Target, an SGNH hydrolase-type esterase domain-containing protein: MYDMVLQRTNQDTKLSVMTVIENGYYSPDSNYDQQRQILNEMIRNYAENHHDQNRICLVDLDKNIKYHSIEDVNQRNIIWDDFVHLTADGYDQMAKIIFQEIYKNIN

Starting design, a 70-residue minibinder: QRISAPPLMILVRKNRLYALFLDADDPDGDYAVLFDYERGPDGEFYRIAEDEPMPLDDALEEMIEKVERV

Computed backbone of the complex, before any changes:
């Protein structure tokens, strides 16, 4: 999918690819979480190993938005509303992370 | 502002940004929504359009067509 998009767009078009954030229903060692981490490594490798680094931007959301490592419930509840949904503040922080990486890449 | 999940991908060309999201109401992941942003005078991107949910392949085609017209 990513290769097709880059091939069909102009060379001044930049593609941002995002890693998948955690799902609180699944523990860090679960089969779901292992598959998610495999997918995230594939996404990271695609972005890092792409032959034209001027065309691709990695937004590593998985490293920047955590669920299971946030031990303080009060801190976690600032970002996470339940096991799978973010609060309004959580989505705002996600958007800030995304746009910060995009702005670095275009300026 | 609330988004239900991170976008599948984002394309940026010049002063336009296109974000492609899976439709939150479709558990099979067959439908997507395309958001269209334009960079304002302050340098920030602001949403100027949102398409109705459509099949993912159609949303991809529309995103590519729109970004190529920028």
């Amino acid at each position: 999918m990513y290769d097709m998009v880059l091939q069909r767009t102009n060379q001044d078009t930049k593609l941002s690819v995002m890693t998948v954030i955690e799902n609180g229903y699944y523990s860090p060692d679960s089969n779901y979480d292992q598959q998610r981490q495999i997918l995230n490594e594939m996404i990271r490798n695609y972005a890092e190993n792409h032959h034209d680094q001027n065309r691709i931007c990695l937004v590593d959301l998985d490293k920047n938005i955590k669920y299971h490592s946030i031990e303080d419930v009060n801190q976690r509840n600032i970002i996470w509303d339940d096991f799978v949904h973010l609060t309004a503040d959580g989505y705002d922080q996600m958007a800030k992370i995304i746009f910060q990486e995009i702005y670095k890449n275009i300026n | 502002q609330r988004i239900s999940a991170p976008p599948l991908m984002i394309l940026v060309r010049k002063n336009r940004l296109y974000a492609l999201f899976l439709d939150a109401d479709d558990p099979d992941g067959d439908y997507a929504v395309l958001f269209d942003y334009e960079r304002g005078p302050d340098g920030e991107f602001y949403r100027i359009a949102e398409d109705e949910p459509m099949p993912l392949d159609d949303a991809l085609e529309e995103m590519i067509e729109k970004v190529e017209r920028v």

The site centres on a target strand, K14 to S16, which pairs with the binder's first strand through backbone hydrogen bonds from binder I10 and V12. On one side, the binder's helix lies against the target's N-terminal stretch, M1 to T13. On the other, binder L17, E44 and F45 meet the target helix carrying F99, I102 and Y103. The binder's N-terminal loop runs past target M18, L61, Y91, M94 and I98.

All structures and changes in binding here are computed predictions, not experimental observations. Each round mutates the working design, meaning the best so far, which at first is the starting design.

Round 1 tries P6N+L11Q, which ranks about level with the working design and is not kept. Binder P6 rests against target L61 and M94, and asparagine exchanges that packing for hydrogen bonds to the backbone of target T19 and I21. In the first strand, Q11 still touches target V5 and T13 but loses the leucine's contact with target L15. Binder I3 also gains packing while losing a hydrogen bond, so gains and losses may roughly cancel.

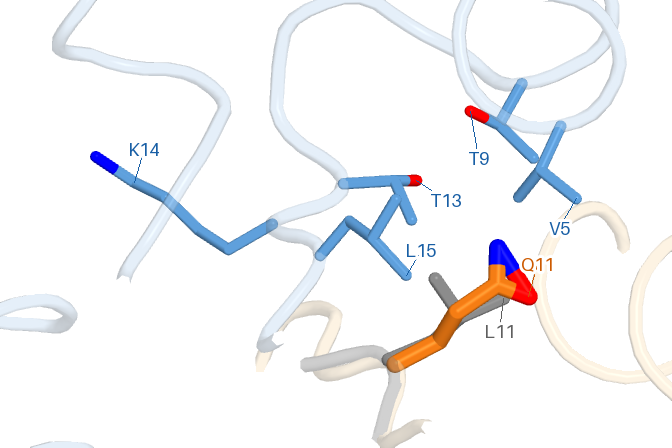
L11Q beside target V5, T13 and L15, with the old side chain in gray, the new one in orange and target residues in blue. Throughout, dashed lines are the polar contacts of just the one model drawn; the discussion ignores those that don't recur across predictions.

In round 2, I10L+L11H ranks far lower and is discarded. Both positions lie in the pairing strand, where I10 leans on target M18 and I102, and L11 on target V5, T13 and L15. The mutant cannot be placed reliably on the target, so its contacts are unknown. Losing a strand-favoring, beta-branched isoleucine could be costly, as could fitting a polar ring into a largely nonpolar spot.

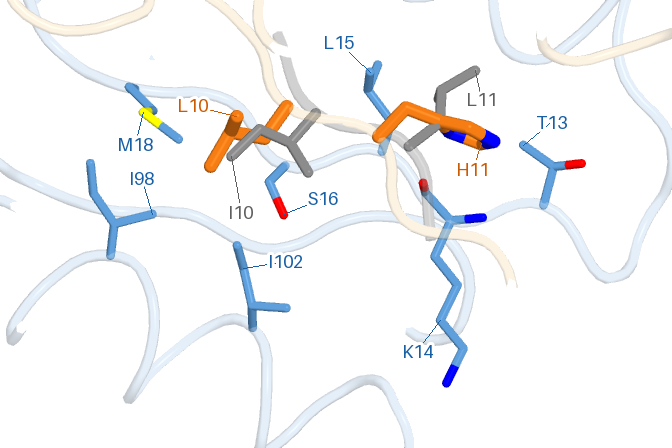
I10L+L11H with target T13, L15, S16, M18 and I102.

Round 3, R2L+I10W, is inferior by the score and is dropped. Binder R2, in the N-terminal loop, only grazes target H85, L86 and Y91, whereas binder I10 sits at the heart of the interface. Again no dependable bound structure emerges. Tryptophan may be too bulky for the space by target M18 and I102, though its effect cannot be separated from that of R2L.

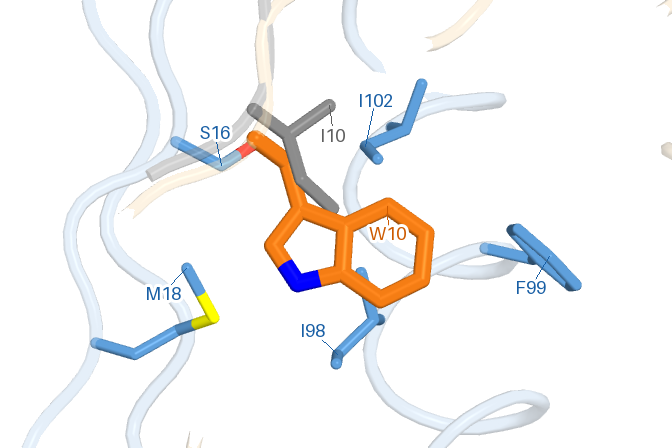
I10W among target S16, M18, I98, F99 and I102.

Round 4 brings A5G+F45Y, with essentially no change in rank, and the working design stands. In the binder's loop, alanine and glycine at position 5 both make only glancing contact near target Y91. In the fourth strand, tyrosine reproduces the packing of F45 against target F99, Y103 and I106, and the backbone hydrogen bond to Y103. The added hydroxyl appears to be tolerated without finding a partner.

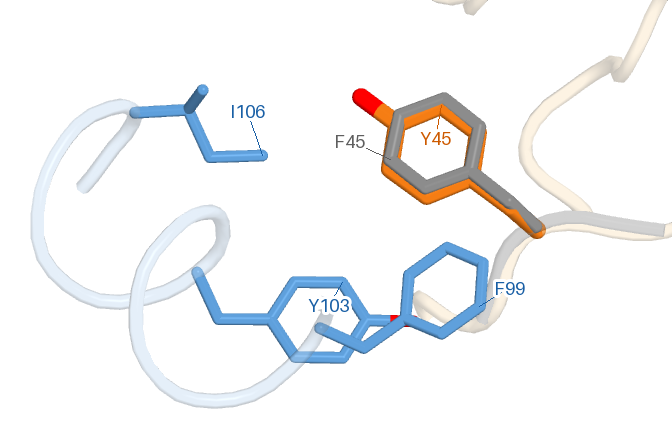
F45Y next to target F99, Y103 and I106.

I3P+Y37F, in round 5, scores on a par with the working design and is not carried forward. Proline at loop position 3 keeps the backbone hydrogen bond to target Y91 but loses the isoleucine's packing there. In the third strand, F37 settles against target F99, which the tyrosine only brushed. One small nonpolar contact may replace another, or neither may matter much.

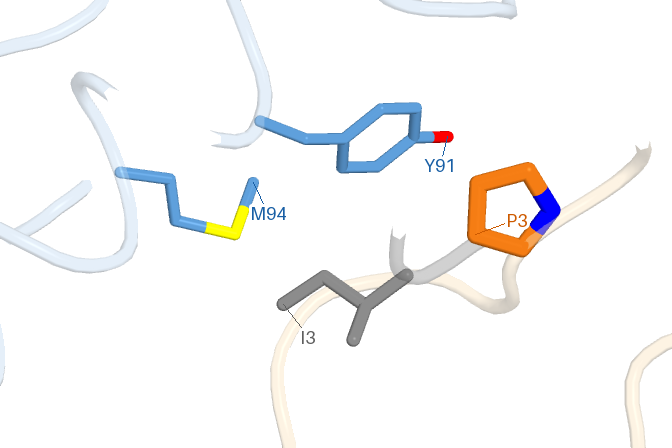
I3P near target Y91 and M94.

Round 6 tests I3V+F45S, and predicted binding stays about the same, so neither is kept. V3 loses the hydrogen bond and most of the contact with target Y91. S45 still touches target F99 and hydrogen-bonds to target Y103, but the ring's packing against Y103 and I106 is gone. Binder E44 also lets go of target Y103, while binder R39 moves against it and binder A5 against target Y91. These new contacts may make up for the missing ring.

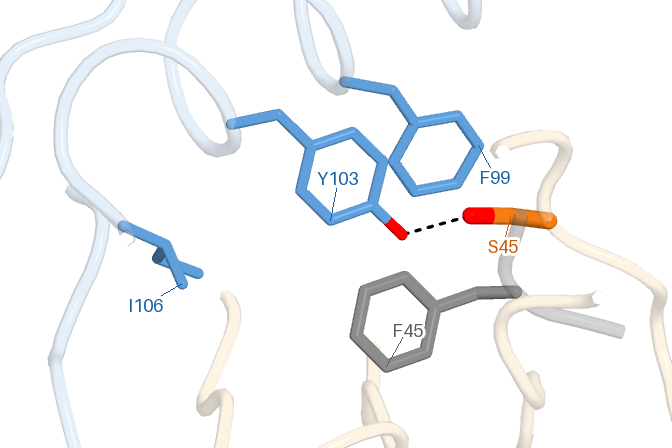
F45S with target F99, Y103 and I106.

In round 7, L60M+E68V makes no appreciable difference to the ranking and is set aside. Both are in the binder's helix. Methionine covers target M1 as leucine did. Valine gives up the packing of E68 against target T9 and N10 and its hydrogen bond to the N10 backbone. Binder R13 gains a hydrogen bond to that same asparagine, which perhaps compensates.

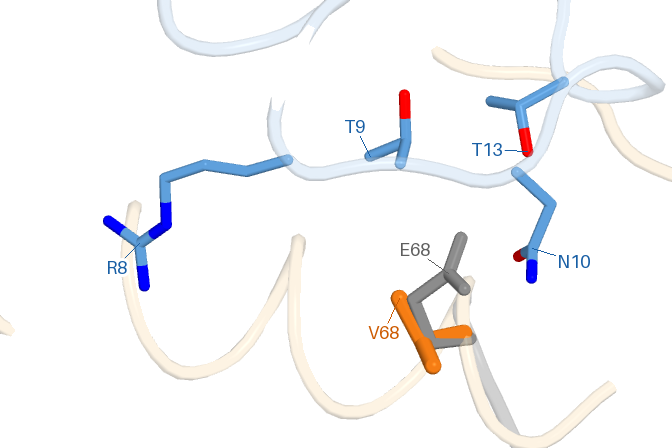
E68V beside target R8, T9, N10 and T13.

Round 8, K14N+I64K, is predicted to destabilize the complex and is rejected. Binder K14 is a loop residue that hardly reaches target D12, but binder I64 projects from the helix into a patch formed by target M4, V5, R8 and T9. The mutant has no trustworthy placement to inspect. Putting a charge where a hydrophobic side chain was nestled seems the likelier cause.

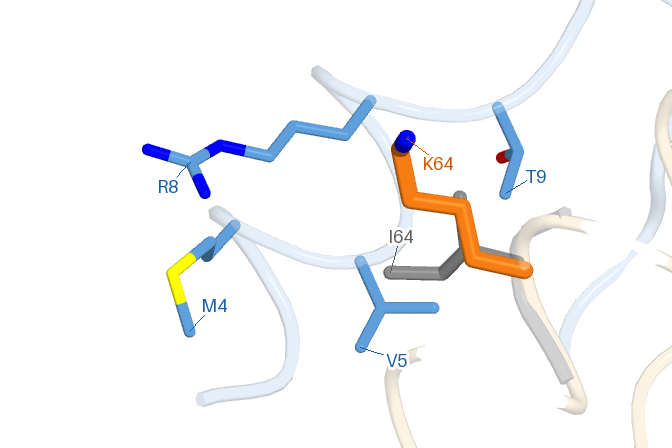
I64K with target M4, V5, R8 and T9.

Round 9 introduces A5R+P6Q, which is predicted to bind far more tightly and becomes the working design. Where alanine merely skimmed target Y91, R5 hydrogen-bonds to the backbone of target I21, E22 and V84 and lies against I21 and V84. Arginine's long side chain ends in several hydrogen-bond donors, a good match for exposed loop carbonyls.

Binder Q6 bonds to the backbone of target T19 and I21, as asparagine did in round 1, yet also retains the proline's packing against target L61 and M94. Its extra methylene plausibly lets it do both. Binder I3 loses its hydrogen bond to target Y91. Since the two mutations arrive together, neither can be given the credit alone.

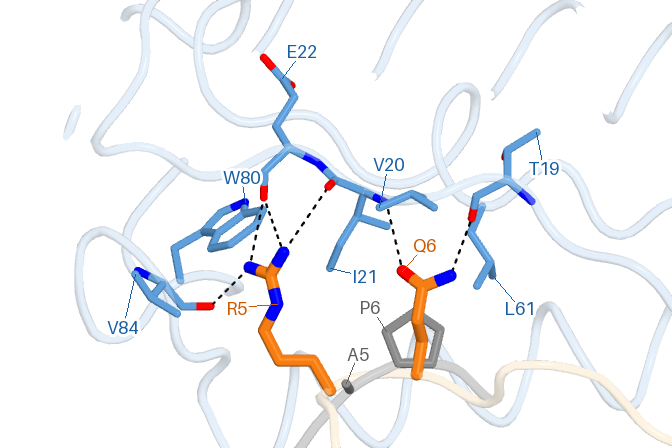
A5R+P6Q among target T19, I21, E22, L61 and V84.

In round 10, F45M+E68D scores below the new working design and is not adopted. Methionine reaches target F99 and Y103 but loses target I106 and the backbone hydrogen bond to Y103. Nearby, binder L17 leaves target I102 and binder E44 loses its hydrogen bond to target Y103, although binder R39 gains contact there. The shorter D68 keeps a hydrogen bond to target N10 without the glutamate's packing. Thinner packing at both places may add up, but serine was tolerated at 45 in round 6, so loss of the ring is not a sufficient explanation.

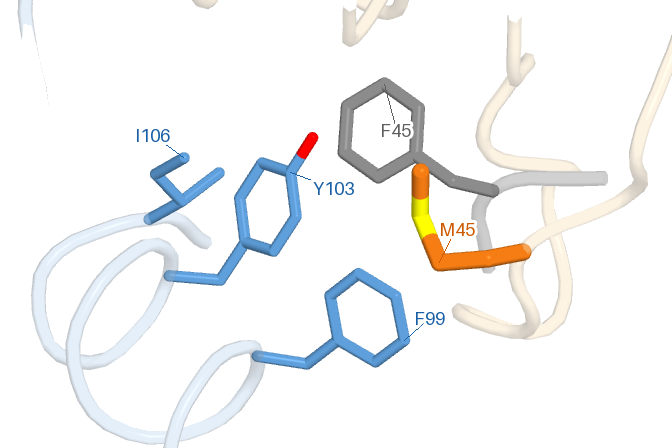
F45M alongside target F99, Y103 and I106.

Round 11 makes P7L+G43S, which is predicted to bind far more weakly and is discarded. Leucine touches target M18 and I98 just as proline did, and S43, in the fourth strand, adds a backbone hydrogen bond to target Y103. The losses appear at binder R5, which comes away from target I21 and E22. The rigid proline may hold the loop in the shape that aims the arginine, though a cost from replacing the glycine cannot be excluded.

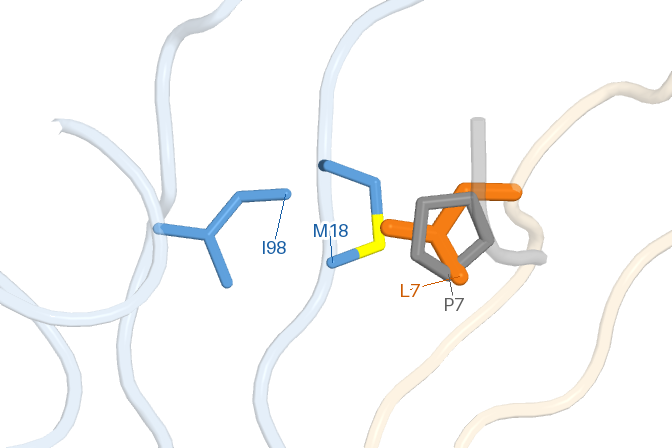
P7L next to target M18 and I98.

With E44K+E68N, round 12 is superior by the score, and both mutations join the working design. K44, in the fourth strand, stays against target Y103 without the glutamate's hydrogen bond. E68 had been touching and hydrogen-bonding to target N10, and N68 instead bonds to the backbone of both target R8 and N10. An amide can donate as well as accept hydrogen bonds, which may suit this end of the target's helix. The pair also makes the binder less negative, and the two contributions are not separated.

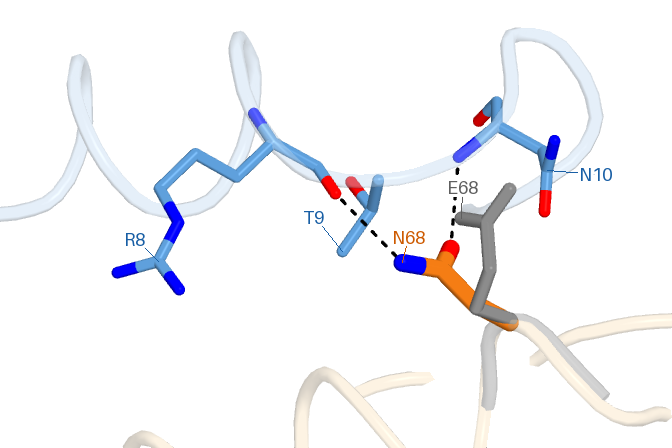
E68N beside target R8, T9 and N10.

Round 13, R5V+E61F, ranks lower and is dropped. Valine makes nonpolar contact with target I21 and L86 but cannot supply the arginine's hydrogen bonds to the target backbone. On the binder's helix, F61 lies against target M4 and R8 in place of the salt bridge from E61 to that arginine. Both swap a matched polar interaction for packing, and either could account for the decline.

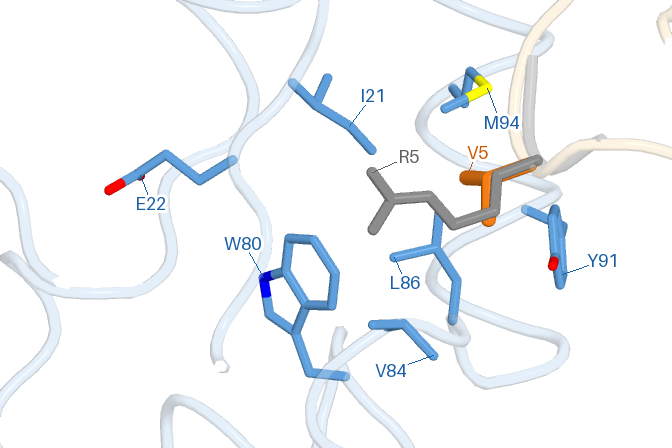
R5V among target I21, E22, V84 and L86.

In round 14, R5K+L17V is predicted to bind more weakly, leaving the working design as it is. Lysine keeps the positive charge, the contact with target I21 and the bond to the backbone of target V84, and it touches target Y91, but the bonds to I21 and E22 disappear. In the second strand, the shorter V17 no longer reaches target F99 and I102, although binder V12 picks up the latter. Charge alone seems not to reproduce the arginine's contacts, and the lost hydrophobic packing may matter too.

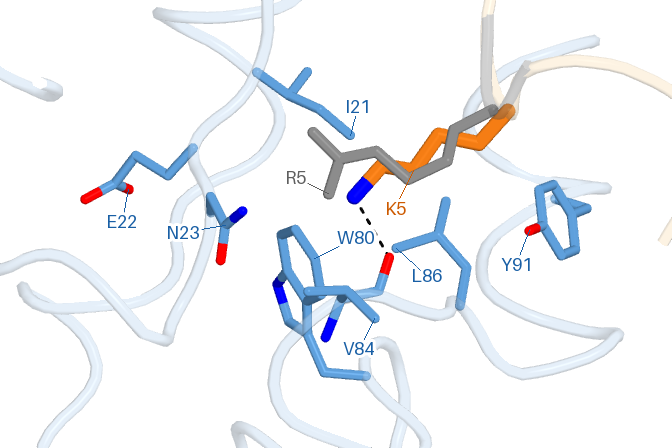
R5K with target I21, E22, V84 and Y91.

Round 15 tries D28E+L56F, which roughly ties with the working design and is not retained. Loop position 28 has no lasting contact with the target in either form. F56, in the helix, newly reaches target M1, while binder I64 loses touch with target V5. Extra packing at this edge appears to bring no net benefit.

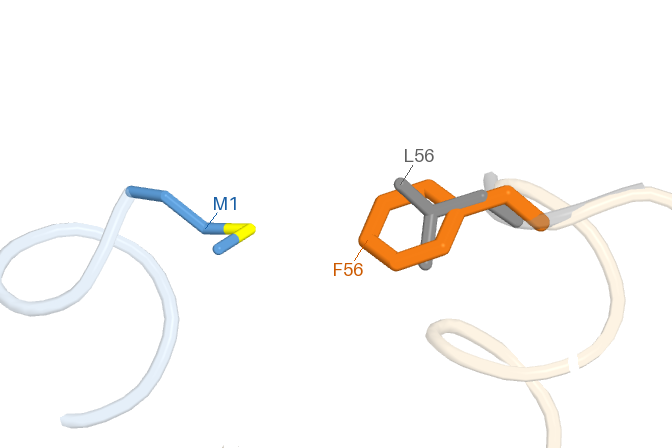
L56F next to target M1.

R5T+V12H, in round 16, scores below the working design and is rejected. Threonine bonds to the backbone of target V84 and rests against target L86 and Y91, but seems too short to bridge to target I21 and E22. H12 preserves the strand's backbone pairing with target K14 and adds contact with target I106. The visible losses are at position 5, although histidine is also less inclined than valine to form a strand.

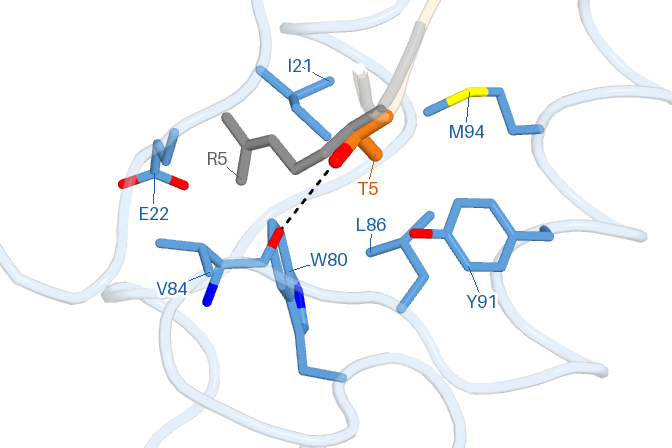
R5T among target I21, E22, V84, L86 and Y91.

The best design overall is the one from round 12, carrying A5R+P6Q+E44K+E68N. It ranks far higher than the starting design, and its interface is predicted with confidence.

Final design: QRISRQPLMILVRKNRLYALFLDADDPDGDYAVLFDYERGPDGKFYRIAEDEPMPLDDALEEMIEKVNRV

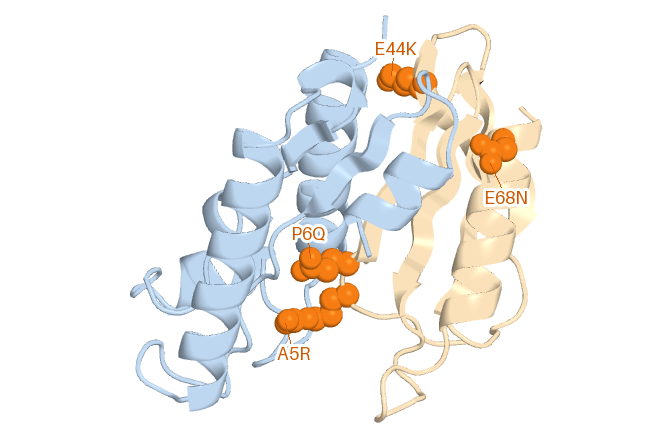
The whole final complex, with the target in pale blue, the binder in pale orange and the side chains of A5R+P6Q+E44K+E68N as orange spheres.

The predictions favor a binder that pairs a strand with target K14 to S16 and surrounds it with aliphatic side chains: M9, I10 and L11 on the strand, L17 toward target F99 and I102, and I64 against the target's N-terminal helix. The largest gain comes with long polar side chains that reach the backbone of the target's loops. These are arginine at binder position 5, spanning target I21, E22 and V84, and glutamine at 6, combining hydrogen bonds with packing, probably supported by proline at 7. On the binder's helix, the favored design keeps glutamate at 61 opposite target R8 and has asparagine at 68, whose benefit is seen only together with lysine at 44.

An aromatic ring at binder position 45 covers target F99, Y103 and I106 most fully, though it does not appear indispensable, and binder positions 3, 28, 37, 56 and 60 accept the substitutions tried. With the caution that every mutation was tested in a pair, the predictions argue against replacing binder R5, even with lysine, or giving up P7. They also disfavor reshaping I10, putting histidine at 11 or 12, shortening L17, trading away the E61 salt bridge and placing a charge at 64.